# Designing a nanobody against a bacterial DUF1330 domain-containing protein

Target sequence: MLFLYIENVNNLNMKKGYWNGQVFEIKNEEKWNNYLSKYTEIAKKHLENNTGNFVPIFAGQPMGKIQGANLMFAALVEFNSLQEALDCFKGEEYQSAFAELGENPEEAVIRNLSIFEGG

Starting nanobody, numbered sequentially along the chain: QVQLVESGGGLVQTGGSLRLSCAASGRTFSIAAMGWFRQAPGKEREFVSSINLVIYYKFYANSVKGRFTISRDNAKNTVYLQMNSLKAEDTAVYYCAAREERNLWEPTEEEIDYWGQGTQVTVSS

In silico complex, binder last:
């Protein structure tokens, strides 16, 4: 029996970038809210300008815990490329938001925040 | 569907406190934001406070910041509004509201999918 492998060649040059956030605990609500105030303005700008960047392709609370640490919520944010994801993270707008979490962000929120290239 | 039931309203003197509760039942998993609107006699219904459940972001109308605190008991699908330092201007029917749309922003009245029946809060001196 012959198996056909179908590869979408166009996808090889259009890989997306991703921010993955997993929040386990909010320790300082004021700092978290201040961070989110700036974060959501960035998201709003991308949406209004139809950039294709900073797109929350999912976000929410888990239905329940299957295994592991207790997760409050998670999000996956899509960018047109890995470079766009990195540029946004390093950019003045996001860094201004990030600074709202304080010199020691772990005193405000316990989370993983990581950047990936999709396949 | 989702049903919302408010409780905790009543008569209180200026400077007093009340705690409103809103219990959600039904398909509560589908809710992405919960919160409170209020309507004073002769005025339009206005936003008071909400919790965005997508990113756990709390919003407050400027008129209530520092006096009102919204919180949620996830285990009971219940949202609370602790109202402190009440003023005559806070007199209104308070409505629990829920939105299914998963966005990151403060809900507008038009975005609300489910409303409670309302609970009267009266602040007198």

All structures and binding outcomes here are computed predictions, with no experiment behind them.

## The CDR2 loop and its CDR3 neighbours

Problem: Binder Y56 rests against target I26, M72 and F73 and makes a backbone hydrogen bond to W32, while binder L104 touches target T40. What do Y56A and L104P do together?

Solution: Computed binding drops sharply, and the starting design stays. No reliable binding pose emerges. Losing the ring probably empties a hydrophobic patch, and proline may distort CDR3, but their effects cannot be separated.

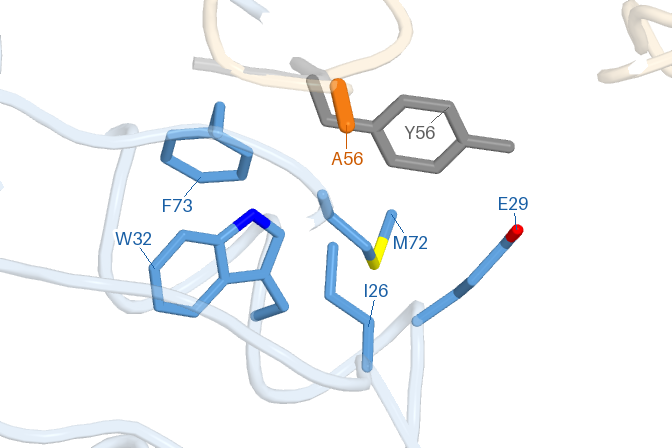
Y56A laid onto the earlier pose, with the old side chain gray, the new one orange, and target I26, E29, W32, M72 and F73 blue. Here and below, any dashes link polar atoms that lie close in one sampled model; the discussion ignores those that don't recur across predictions.

Problem: Binder Y57 lies along target helix residues N33, L36, S37 and T40. What follows from Y57S?

Solution: The mutation is predicted to be very harmful, and the binder's placement becomes uncertain. Serine keeps a hydroxyl but is probably too short to cover this stretch of helix.

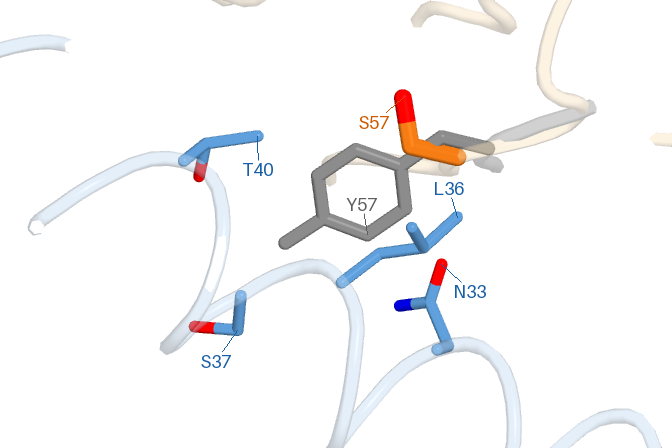
Y57S beside target N33, L36, S37 and T40.

Problem: Binder V54 touches target A59, and binder Y56 meets target I26, M72 and F73. How does V54T with Y56R fare?

Solution: The pair is predicted to destabilize the complex greatly, leaving no dependable pose. Both mutations bring polarity to nonpolar contacts, so either could be responsible.

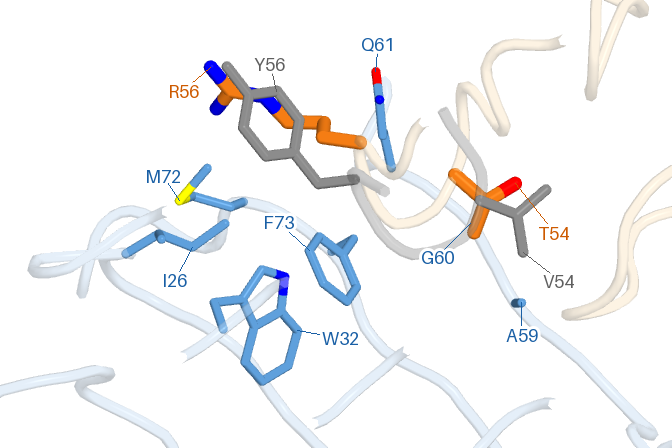
V54T and Y56R among target I26, W32, A59, M72 and F73.

Problem: In CDR3, binder R102 hydrogen-bonds to the backbone of target A59. What is the effect of R102F?

Solution: Computed binding goes up, and R102F is carried forward. F102 now sits against A59. Binder V54 gains contact with target G60, while binder Y56 loses its backbone bond to target W32. The small, nonpolar A59 may suit a ring better than a charged group that is costly to take out of water.

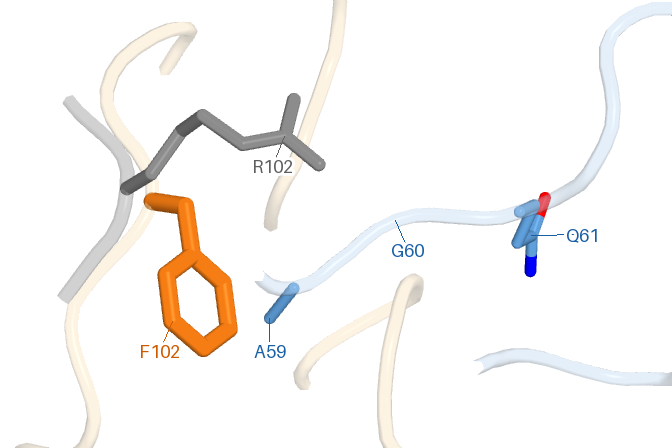
R102F next to target A59, G60 and Q61.

Problem: Binder Y56 now hydrogen-bonds to target Q61 besides touching I26, M72 and F73, and binder Y57 still lines the target helix. What happens with Y56R and Y57F?

Solution: Relative to the best design so far, the predicted effect is strongly negative. The binder docks differently, with its R56 on target P56 and its F57 on target A59, G60 and F73. Both positions leave their former partners, suggesting that one or both tyrosines help set the orientation.

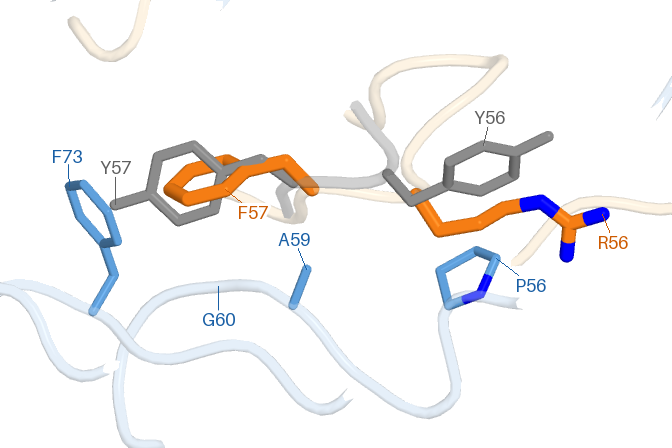
Y56R and Y57F near target P56, A59, G60 and F73, with the old binder laid onto the new pose.

Problem: Binder I55 contacts target L36 and F73 and makes a backbone hydrogen bond to W32, while binder W105 leans on target K44 and L47. What comes of I55A with W105F?

Solution: This design is predicted to bind far more weakly and cannot be placed with confidence. Both side chains shrink, so lost hydrophobic contact at either site is a plausible cause.

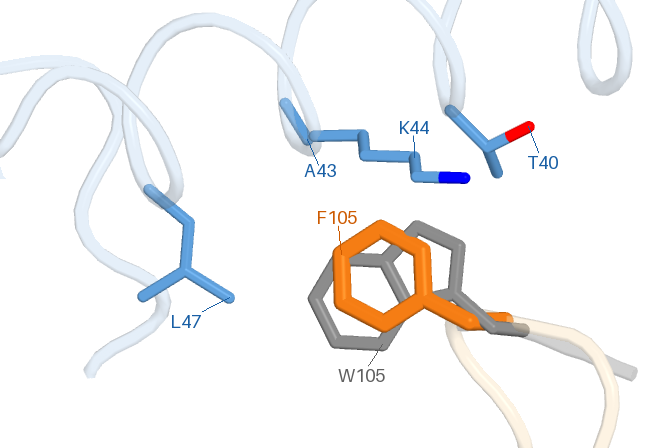
W105F beside target T40, A43, K44 and L47.

Problem: Y57F removes only the hydroxyl from the binder ring that covers target N33, L36, S37 and T40. How does it fare alone?

Solution: Computed binding falls steeply. The pose changes, and F57 moves to target A59, G60 and F73. Taken with Y57S, this suggests the position needs both ring and hydroxyl, perhaps because tyrosine suits a partly polar helix face while phenylalanine prefers a greasier surface.

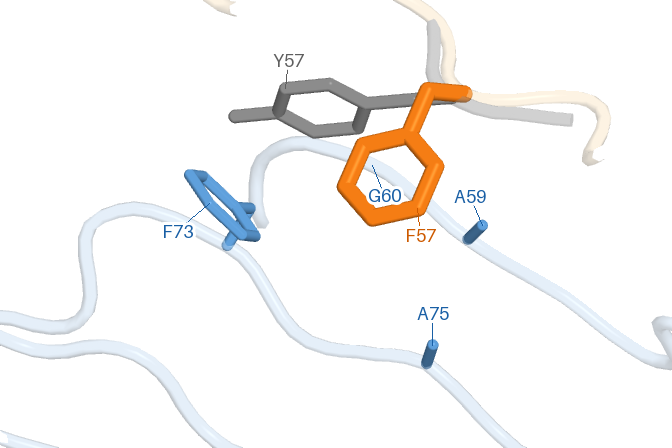
Y57F near target A59, G60, F73 and A75, with the old binder laid onto the new pose.

## Around the target strand at A59 and G60

Problem: Binder V54 sits against target A59 and G60. What does the larger ring of V54F do?

Solution: It is predicted to destabilize the complex. F54 keeps both contacts, but its neighbours shift. Binder I55 loses target L36, and binder Y56 trades target M72 and Q61 for contact with E29 and hydrogen bonds to E29 and W32. The ring seems to fit at the expense of the surrounding loop.

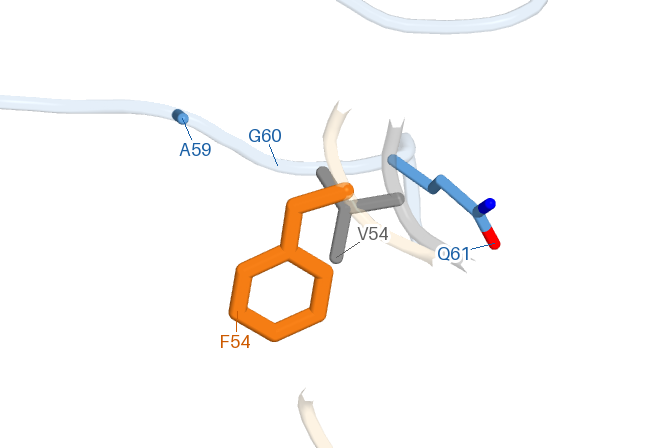
V54F beside target A59, G60 and Q61.

Problem: What if the same valine, on target A59 and G60, undergoes V54P?

Solution: Computed binding goes down. P54 keeps A59 but loses G60, although binder Y57 gains a hydrogen bond to the backbone of target S37 and binder L104 gains contact with target T40. Proline may restrict the loop and cover the strand less well.

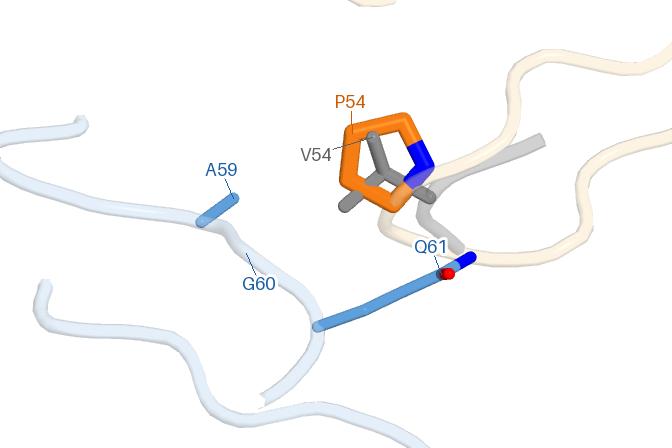
V54P beside target A59, G60 and Q61.

Problem: In CDR1, binder F29 touches target M63. How does F29W affect the complex?

Solution: The predicted effect is strongly negative, with no trustworthy pose. The larger indole may not fit where the phenyl ring does.

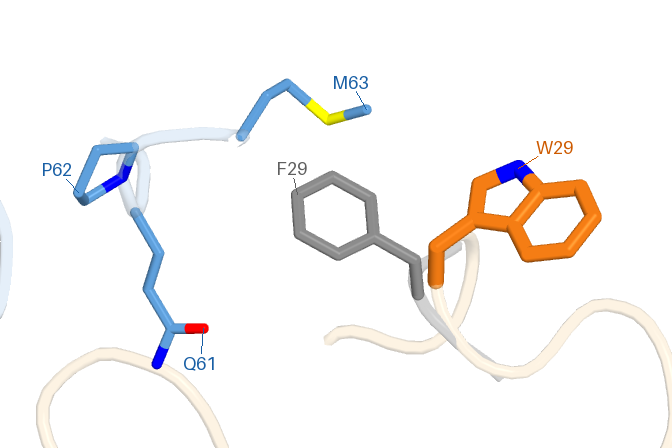
F29W laid onto the earlier pose, near target Q61, P62 and M63.

Problem: Binder V54 covers target A59 and G60, and binder I55 covers target L36 and F73. What results from combining V54I and I55A?

Solution: Together they are predicted to be very harmful. The binding geometry is uncertain, so contacts cannot show which mutation matters.

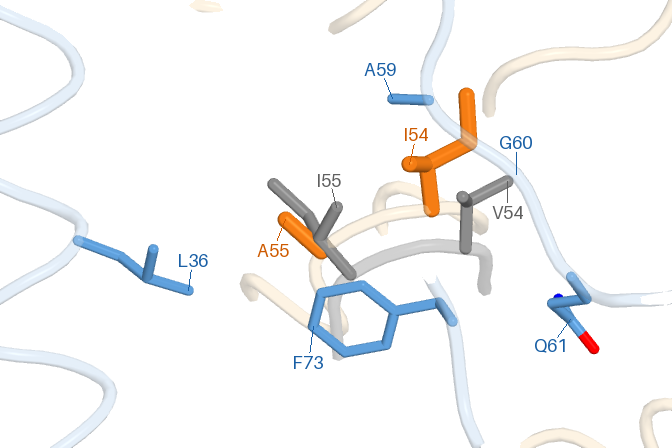
V54I and I55A among target L36, A59, G60, Q61 and F73.

Problem: V54I alone adds one carbon to the side chain on target A59 and G60. What does that do?

Solution: Computed binding drops a long way, again without a reliable pose. This position appears sensitive to small changes, though the cause is unclear.

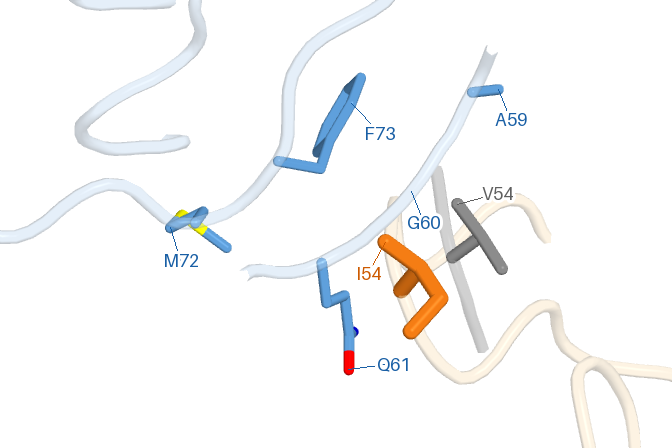
V54I laid onto the earlier pose, near target A59, G60, Q61, M72 and F73.

Problem: Binder E101 in CDR3 has no consistent target contact, while binder V54 touches target A59 and G60. How does V54I fare alongside E101R?

Solution: The pair is predicted to stabilize the complex, and both mutations join R102F in the best design so far. I54 keeps the valine's contacts, and R101 has no lasting partner on the target. Since V54I alone is predicted to be harmful, E101R makes the difference in this background, but the contacts do not explain how. Reversing the charge might alter the shape of CDR3 or improve long-range attraction to this acidic target.

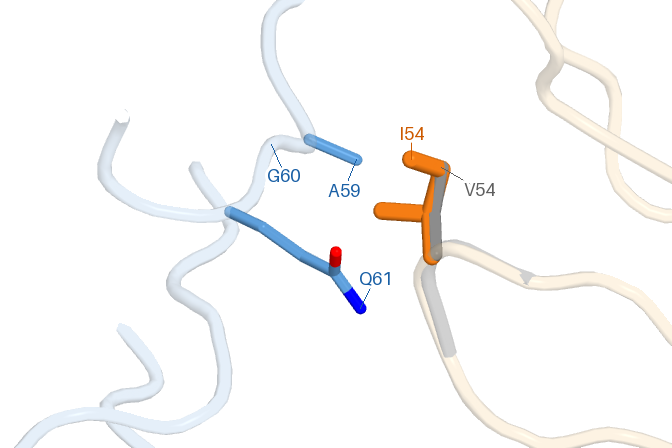
V54I beside target A59, G60 and Q61.

## Along the target helix

Problem: Binder W105 lies across target A43, K44 and L47. What is the result of W105Q?

Solution: It is predicted to destabilize the complex severely. Q105 still touches K44 and hydrogen-bonds to the backbone of target T40, but loses A43 and L47. Binder F102 and L104 pick up target P56 and Y39, respectively. These gains apparently cannot replace the broad nonpolar face of tryptophan.

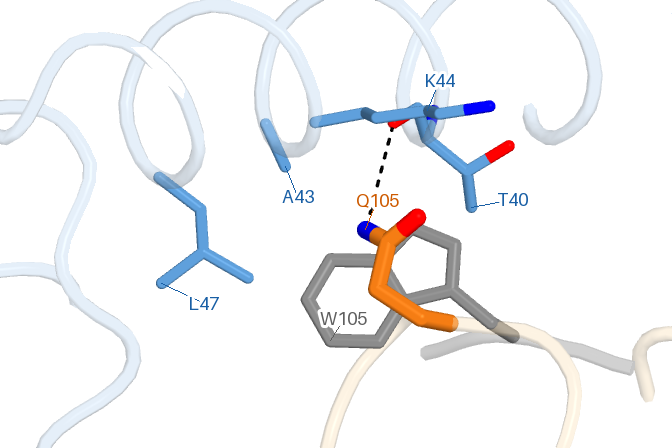
W105Q beside target T40, A43, K44 and L47.

Problem: Binder F59 in CDR2 makes no persistent contact with the target. What does F59R change?

Solution: The mutation is predicted to be helpful and is kept. R59 only grazes target T40, too little to explain the gain. Added positive charge, or a more polar residue at the edge of the interface, may contribute.

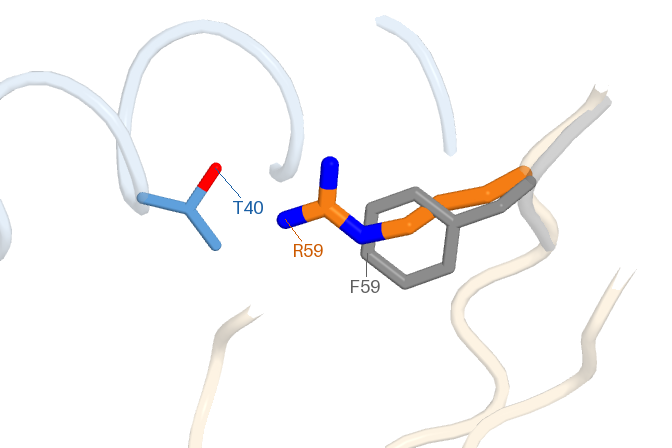
F59R near target T40.

Problem: Binder I55 bridges target L36 and F73, with a backbone hydrogen bond to W32. What does I55A do by itself?

Solution: Computed binding declines greatly. A55 retains the hydrogen bond and F73 but no longer reaches L36. Binder I54 slides from target A59 and G60 to Q61 and F73, binder L53 loses its backbone bond to target Q61, and binder Y56 gains one to target N33. The isoleucine probably braces the loop between helix and strand.

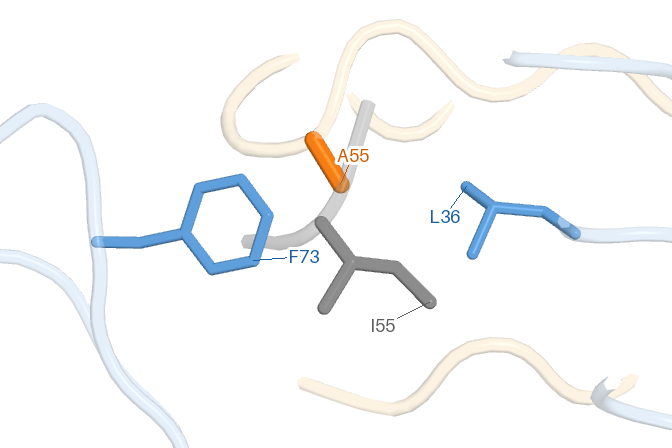
I55A beside target L36 and F73.

## The whole interface

The best design overall carries V54I, F59R, E101R and R102F. Its interface is modelled with confidence, and its predicted binding is far better than that of the starting nanobody.

Final sequence: QVQLVESGGGLVQTGGSLRLSCAASGRTFSIAAMGWFRQAPGKEREFVSSINLIIYYKRYANSVKGRFTISRDNAKNTVYLQMNSLKAEDTAVYYCAARERFNLWEPTEEEIDYWGQGTQVTVSS

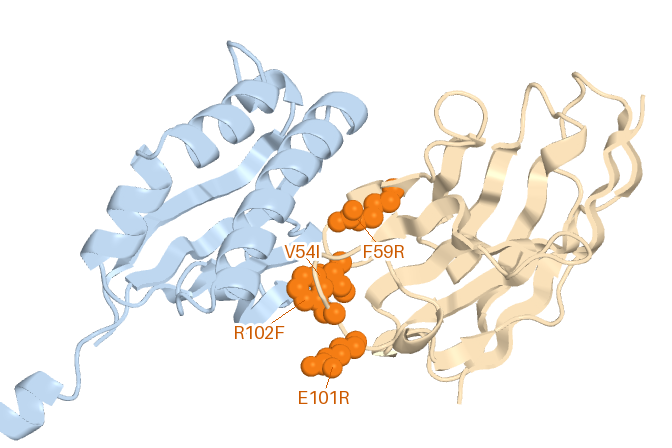
The final complex, with the target pale blue, the binder pale orange, and side chains that differ from the start as orange spheres.

The predictions favor a CDR2 loop that spans the target's helix and strands. It needs a bulky aliphatic I55 on target L36 and F73, and a tyrosine at 57 along target N33, L36, S37 and T40. Binder Y56 on target I26, M72 and F73 also looks important, although it is never mutated alone. Binder L53 hydrogen-bonds to target Q61 and binder K58 forms a salt bridge with target E29, but neither is tested.

In CDR3, the predictions favor aromatic side chains: F102 on target A59, and W105 across target T40, A43, K44 and L47. They also favor arginine at binder positions 59 and 101, despite little direct contact, and isoleucine at 54 only in company with R101. They argue against shrinking binder I55 or W105, removing the ring or hydroxyl of Y57, enlarging F29 to tryptophan, and placing phenylalanine or proline at 54.